# Refining a minibinder against an Arabidopsis DOMON domain

The target is the DOMON domain of the Arabidopsis thaliana cytochrome b561 and DOMON domain-containing protein At3g61750: NTFVLRYSENRDNVMTIIVSALYTTGWVGIGFSKEGRMVGSSAMIGWISKKGHAKIKQYYLQGTERDQVVPDQGELQLQKVPPVVALHGAMIYLAFQVKFAVRVPRRAVILAFS

The starting minibinder has 84 residues: MHIFLLFPGKGGDDPPKASEKPKDAEVKVLNADSEALRKEQLAVFDKLIKSAPKEYRESLKAMRDAVKANKDADSGEPEVRVLN

Predicted complex (target, then binder):
Amino acid sequence: NTFVLRYSENRDNVMTIIVSALYTTGWVGIGFSKEGRMVGSSAMIGWISKKGHAKIKQYYLQGTERDQVVPDQGELQLQKVPPVVALHGAMIYLAFQVKFAVRVPRRAVILAFS
Amino acid sequence: MHIFLLFPGKGGDDPPKASEKPKDAEVKVLNADSEALRKEQLAVFDKLIKSAPKEYRESLKAMRDAVKANKDADSGEPEVRVLN
Repeated sequence: NTFVLRYSENRDNVMTIIVSALYTTGWVGIGFSKEGRMVGSSAMIGWISKKGHAKIKQYYLQGTERDQVVPDQGELQLQKVPPVVALHGAMIYLAFQVKFAVRVPRRAVILAFS
Repeated sequence: MHIFLLFPGKGGDDPPKASEKPKDAEVKVLNADSEALRKEQLAVFDKLIKSAPKEYRESLKAMRDAVKANKDADSGEPEVRVLN
């Protein structure tokens, strides 16, 4: 399975992000951390519900256990453009815009959840 | 600032854990700081705009347009060399 993060950043440090992965079940997400740790990070997480509805939400990660992944307390500055979850073929796509206080370094730490 | 990807395992119900990349996964991180990579990002948005439910099309178009606005890297403004 190939996981692809594509992003671009404008002069105002607004990132336009699109993440794609082979979709089976469950969810997919992307997180942002000041210190390279999952704990204390904010994440955008997306999935398709059992009824087929696309869901995407911002979470705050208080820890690594399910009950420590808290909705609506994330610190990402989402822009006015609503985030998107879409299926195309066998792939799930997450797309959204986030403003950061400083330009994001090109080095990204990539971690996968099970 | 660090960016990481979060992907569930195929097995269903497990809680999110950010511990390691799956052994057999490939991960690509593509910063669209070149014309070729920007065109690739635009192509993904165009594909999704064609196939997405109607309620997502405005959002996808706005994001695509923001990416288009970053294409000034090849705007045709020449580098000026001064020879003296």

The site consists mostly of β-strands. The binder's first strand pairs with target Gly29, Gly31 and Ser33, and the following loop passes target Trp27, Met38 and Arg66. Its second strand runs along the target's N-terminal strand, while its helices cover target Ile18, Val84 and Tyr93. All structures and binding outcomes here are computed predictions, not measurements.

## Design 1: p.Met1Leu

With p.Met1Leu, the design ranks about level with the start, which remains the current lead. Like methionine, leucine at the binder's tip rests against target Phe32, Phe100 and Val104, and it also reaches Pro105. Either side chain seems to suit this hydrophobic patch.

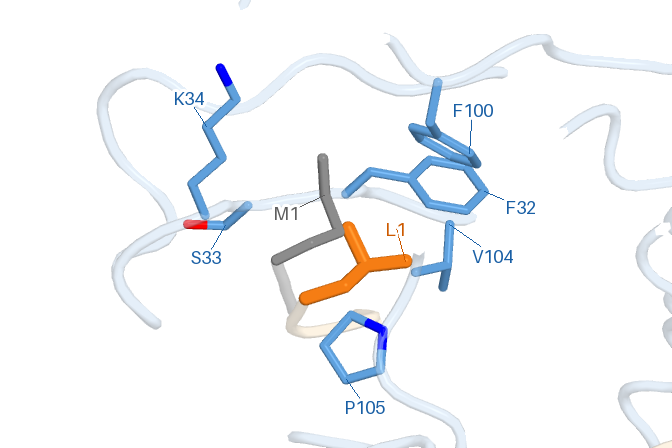
The p.Met1Leu site, with the old side chain gray, the new one orange, and target residues including Phe32, Phe100 and Val104 blue. These views use one predicted model apiece and draw its polar contacts as dashes; the discussion ignores those that don't recur across predictions.

## Design 2: p.Glu26Asp

The substitution p.Glu26Asp makes little difference and is not kept. Both acids pair the binder's second strand with target Asn1 and Phe3 through backbone hydrogen bonds, which plausibly explains why side-chain length matters little.

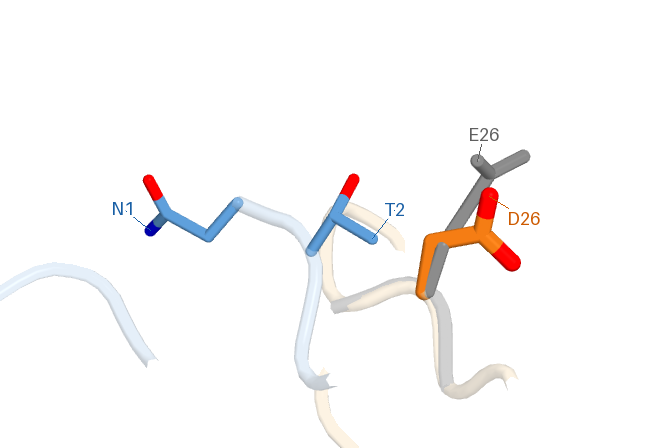
The p.Glu26Asp site beside target Asn1 and Thr2.

## Design 3: p.Met1Val

The ranking hardly moves with p.Met1Val, so methionine stays. The shorter valine retains target Phe32 and Phe100 but loses Val104, suggesting that this last contact is dispensable.

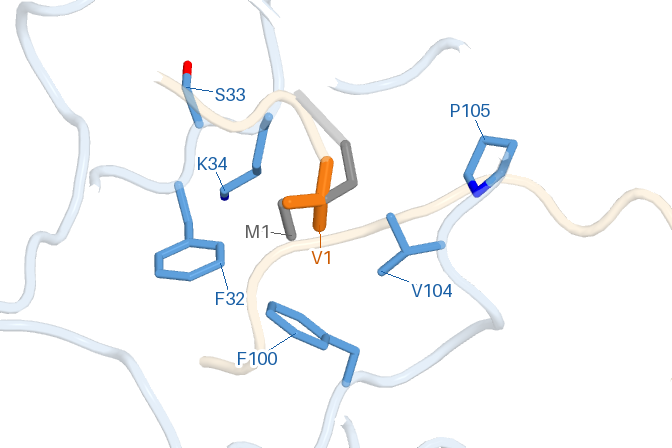
The p.Met1Val site with target Phe32, Phe100 and Val104.

## Design 4: p.Ala18Val

The p.Ala18Val design slightly outperforms the start in silico and becomes the current lead. Alanine in this binder loop touches only target Met38. Valine adds target Trp27 and Thr64, with a backbone hydrogen bond to the latter. Its extra nonpolar surface may help seat the loop.

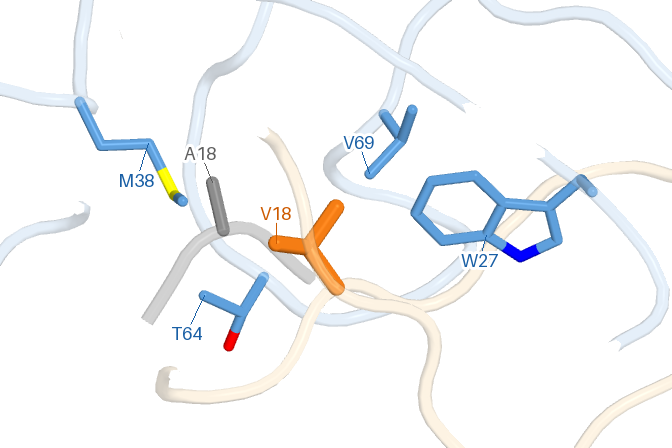
The p.Ala18Val site near target Trp27, Met38 and Thr64, with the old binder overlaid on the new pose.

## Design 5: p.Ile3Tyr + p.Asn31Leu + p.Leu48Asp

Together, p.Ile3Tyr + p.Asn31Leu + p.Leu48Asp rank far worse and are discarded. In the current lead, binder Ile3 sits among target Met15, Ile30 and Phe32, binder Asn31 hydrogen-bonds to target Tyr7, and binder Leu48 leans on target Tyr93.

The variant cannot be placed reliably, so its contacts are unknown. Tyrosine could crowd a hydrophobic site, leucine lacks asparagine's polar group, and aspartate brings charge to a nonpolar contact. Any of these might contribute.

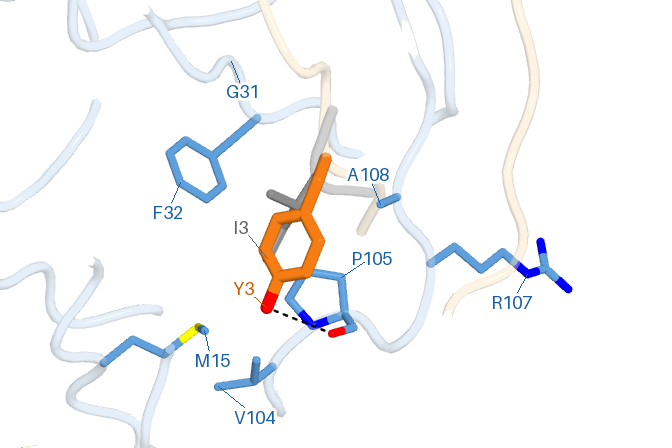
The p.Ile3Tyr site with target Met15, Phe32 and Val104.

## Design 6: p.His2Gln + p.Asp13Thr + p.Val18Tyr

The combination p.His2Gln + p.Asp13Thr + p.Val18Tyr probably underperforms the current lead in silico and is dropped. Binder Gln2 preserves strand pairing with target Ser33, and binder Thr13 gains a hydrogen bond to target Arg66. Binder Tyr18 keeps valine's neighbours but loses the backbone bond to target Thr64. The bulky ring may shift the loop, though its effect is not isolated.

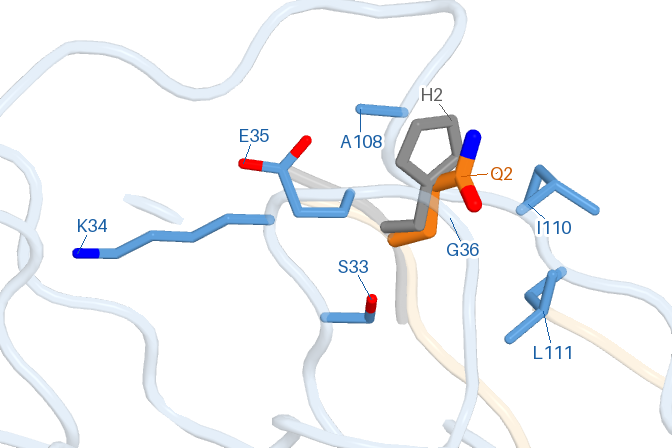
The p.His2Gln site beside target Ser33, Gly36 and Ala108.

## Design 7: p.Pro78Ile

Introducing p.Pro78Ile yields a design that ranks slightly better and takes over as the current lead. Proline in the binder's third strand has no lasting target contact. Isoleucine forms a backbone hydrogen bond with target Leu5 and nestles against Leu5, Tyr7 and Val109. It supplies the backbone NH that proline lacks and favors strand geometry, both likely advantages here.

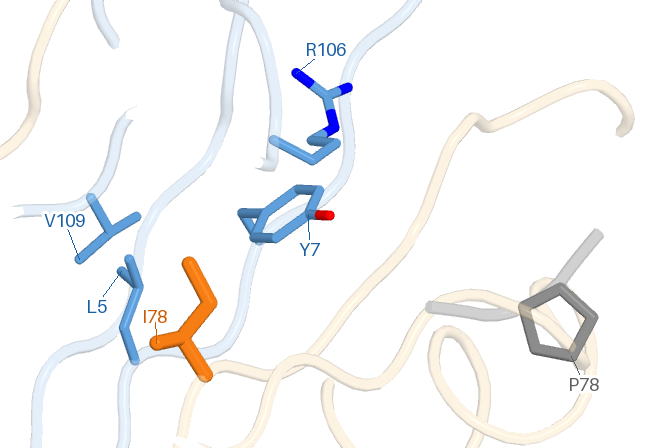
The p.Pro78Ile site near target Leu5, Tyr7 and Val109, with the old binder overlaid on the new pose.

## Design 8: p.Phe7Gly + p.Gly12Ser + p.Gln41Asn

With p.Phe7Gly + p.Gly12Ser + p.Gln41Asn, the design outperforms the current lead in silico, and all three carry forward. Binder Gly7 gives up phenylalanine's contacts with target Phe3, Leu111 and Phe113 but bonds to the Phe113 backbone. Binder Ser12 newly touches target Trp47. In the first helix, binder Asn41 keeps the hydrogen bond to target Ser8 and bonds to the backbone of Tyr7 instead of Arg6 and Thr16.

Glycine's flexibility may let the backbones meet, but no single substitution can be credited.

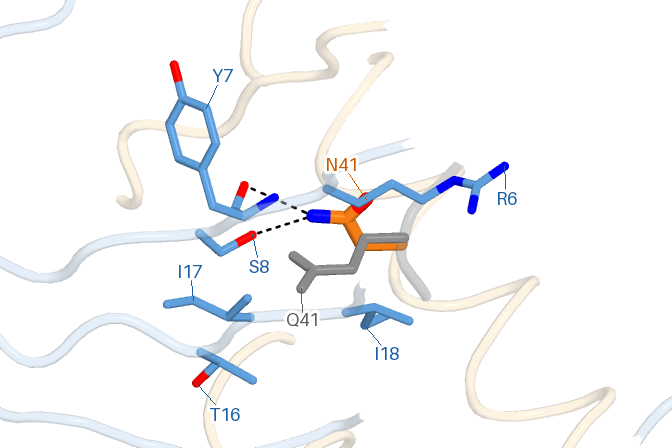
The p.Gln41Asn site with target Arg6, Tyr7 and Ser8.

## Design 9: p.His2Gln

On its own, p.His2Gln ranks about the same as the current lead, and histidine stays. Glutamine loses a hydrogen bond to target Gly36 and contact with Val109 but still pairs with Ser33. The backbone appears to matter most at this strand position.

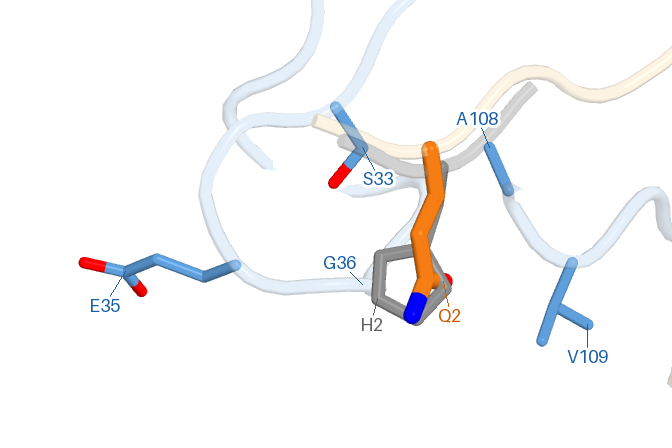
The p.His2Gln site near target Ser33, Gly36 and Val109.

## Design 10: p.Met1Ile

A near tie follows from p.Met1Ile, which is not adopted. Isoleucine meets target Phe32, Phe100 and Val104 just as methionine does, again suggesting that this patch accepts varied aliphatic shapes.

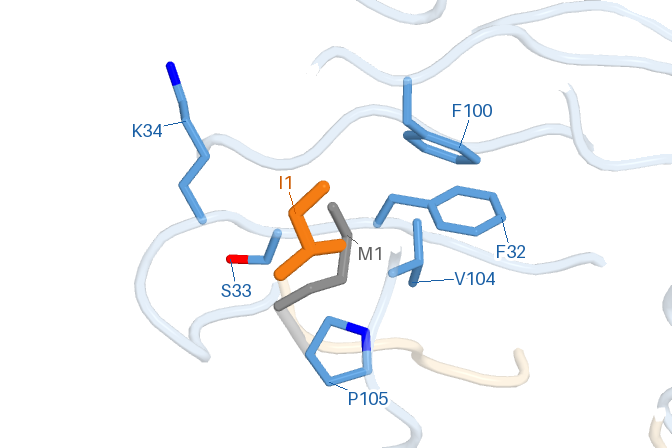
The p.Met1Ile site with target Phe32, Phe100 and Val104.

## Design 11: p.Asp13Trp

The p.Asp13Trp design ranks on a par with the current lead and is set aside. Aspartate only grazes target Arg66, whereas tryptophan lies against target Trp27, Ile45, Trp47 and Tyr59. Meanwhile, binder Asp14 loses its salt bridge to target Lys57 and its hydrogen bond to Tyr59. The loop's gains and losses may cancel.

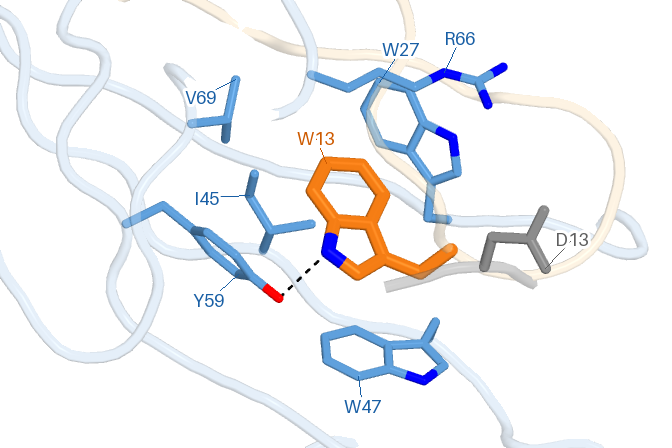
The p.Asp13Trp site among target Trp27, Ile45, Trp47 and Tyr59.

## Design 12: p.Lys17Tyr

Little changes in the ranking with p.Lys17Tyr, so lysine remains. Tyrosine maintains the loop's contact with target Arg66 but forfeits the salt bridge to Glu65. That charge pair may contribute little, as is common on protein surfaces.

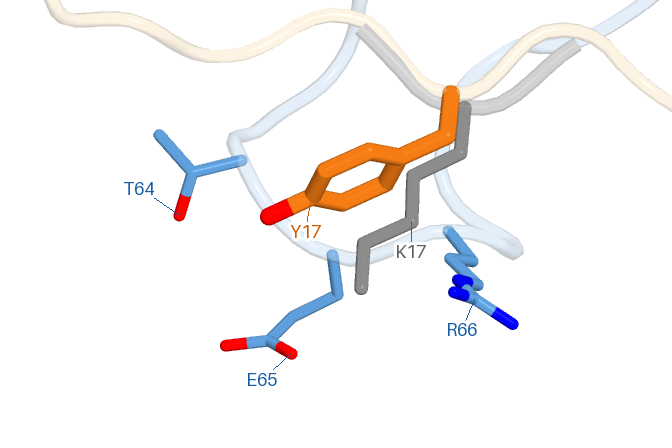
The p.Lys17Tyr site beside target Thr64, Glu65 and Arg66.

## Design 13: p.Met1Leu + p.Tyr56Lys + p.Ser59Gly

Combining p.Met1Leu + p.Tyr56Lys + p.Ser59Gly roughly matches the current lead without replacing it. Binder Leu1 occupies methionine's patch. In the second helix, binder Lys56 retains target Val84 but loses Ala54, and binder Gly59 gives up serine's hydrogen bond to target Pro82. Neither lost interaction seems essential in this combination.

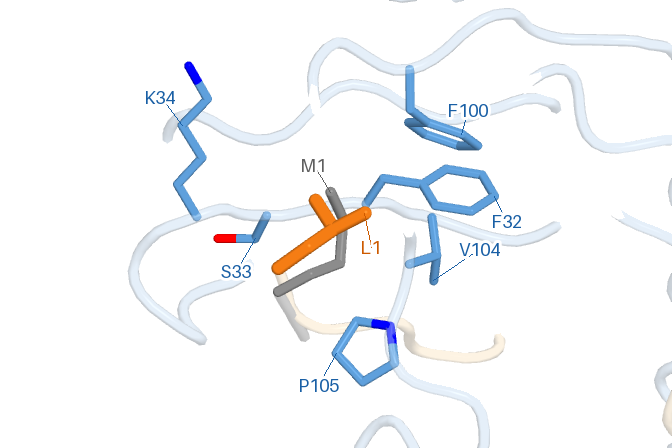
The p.Met1Leu site near target Phe32, Phe100 and Val104.

## Design 14: p.Met1Leu + p.Ala25Val + p.Leu42Ile + p.Tyr56Lys

The set p.Met1Leu + p.Ala25Val + p.Leu42Ile + p.Tyr56Lys ranks slightly better and becomes the current lead. Binder Leu1 and Lys56 make the same contacts as in the previous design, and binder position 42 has no persistent target contact before or after. Binder Val25, in the second strand, reaches target Leu111 and Ala112, which alanine does not. This hydrophobic contact is a plausible contributor, but it is not tested alone.

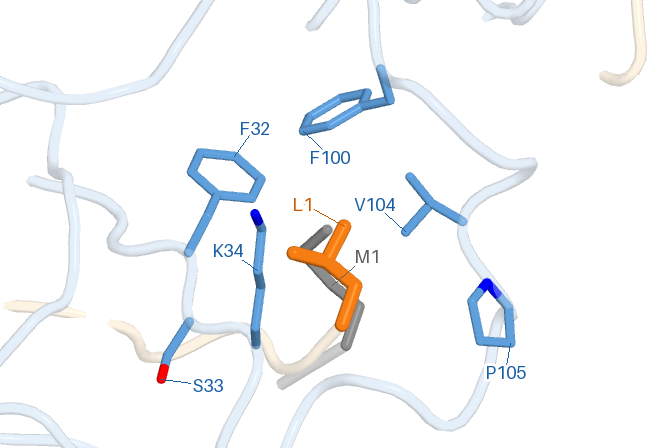
The p.Met1Leu site with target Phe32, Val104 and Pro105.

## Design 15: p.Pro8Val + p.Gly9Ile + p.Lys56Met

Carrying p.Pro8Val + p.Gly9Ile + p.Lys56Met, the design underperforms in silico, and the current lead stands. Binder Val8 trades target Asn1 for Gly26, Trp27 and Val28. Binder Ile9 touches target Trp27 but loses glycine's backbone bond to it, while binder Met56 adds target Val85 and Ala86.

Nearby, binder Phe4, Leu5 and Leu6 all lose interactions with target Phe113. The bulkier loop may disturb the first strand, though the substitutions' effects cannot be separated.

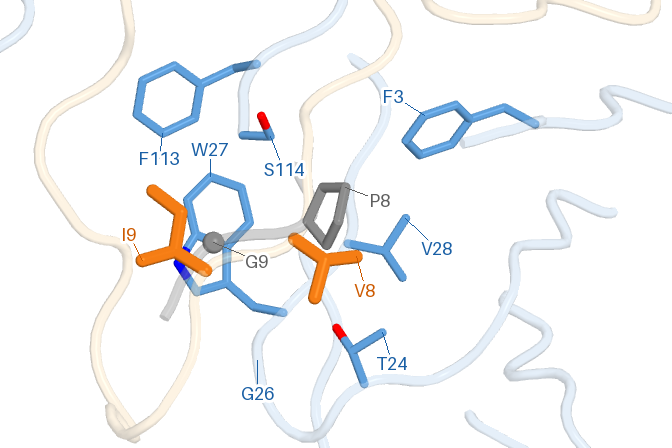
The p.Pro8Val + p.Gly9Ile sites near target Trp27, Val28 and Phe113.

## Design 16: p.Leu6Ala + p.Lys23Met + p.Lys56Val + p.Ser59Trp

The design with p.Leu6Ala + p.Lys23Met + p.Lys56Val + p.Ser59Trp ranks worse and is not kept. Binder Ala6 still touches target Trp27 but loses Ile30, Ile45, Phe113 and the pairing with Gly29. Binder Met23 loses lysine's backbone bond to target Ala112. Binder Val56 stays on target Val84, and binder Trp59 swaps a hydrogen bond for contact with target Val81, Pro82 and Val84. Weaker predicted anchoring of the first strand is one possible cause.

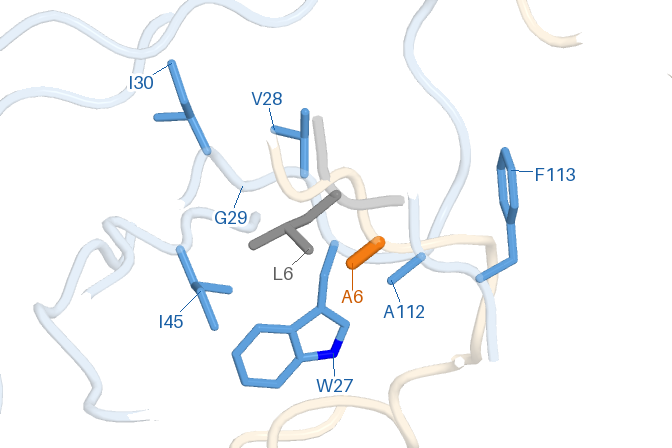
The p.Leu6Ala site with target Trp27, Ile30, Ile45 and Phe113.

## The final design

Design 14 is the best overall, ranking far better than the start with a confidently predicted interface. It carries p.Met1Leu + p.Phe7Gly + p.Gly12Ser + p.Ala18Val + p.Ala25Val + p.Gln41Asn + p.Leu42Ile + p.Tyr56Lys + p.Pro78Ile.

Its sequence is: LHIFLLGPGKGSDDPPKVSEKPKDVEVKVLNADSEALRKENIAVFDKLIKSAPKEKRESLKAMRDAVKANKDADSGEIEVRVLN

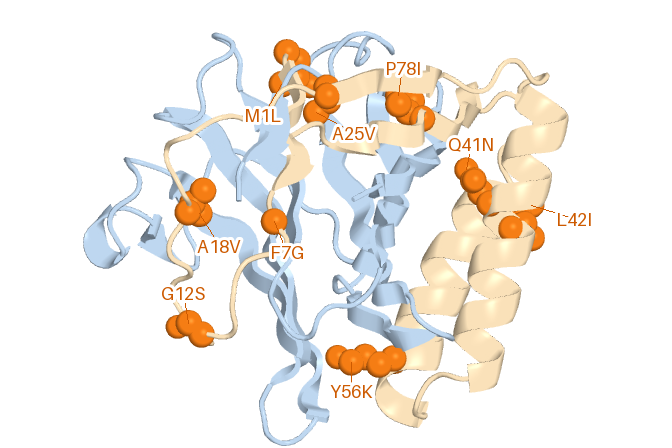
The final complex, with the target pale blue, the binder pale orange, and side chains that differ from the start as orange spheres.

## What this target wants from a binder

The predictions favor backbone pairing supported by hydrophobic side chains. Binder Ile3, Phe4, Leu5 and Leu6 form the core, running between the target's Gly29–Ser33 strand and its C-terminal segment. Binder position 78 favors isoleucine over proline for pairing with target Leu5. Binder position 1 accepts methionine, leucine, isoleucine or valine, and position 2 accepts histidine or glutamine.

Further along the binder, the predictions favor a compact hydrophobic valine at 18. Binder Gly7 and Val25 belong to better-ranking combinations, and acidic binder Asp14 complements target Lys57. The binder's helices present nonpolar Val44, Phe45, Leu48, Leu60 and Met63 to the face around target Ile18, Val84 and Tyr93, while an amide at binder position 41 bonds to target Ser8.

The changes to avoid are known only from combinations: an aromatic ring at binder position 3 or possibly 18, alanine at 6, branched side chains at 8 and 9, and charge at 48. Added contacts appear most useful when the neighbouring strand pairing and polar bonds survive.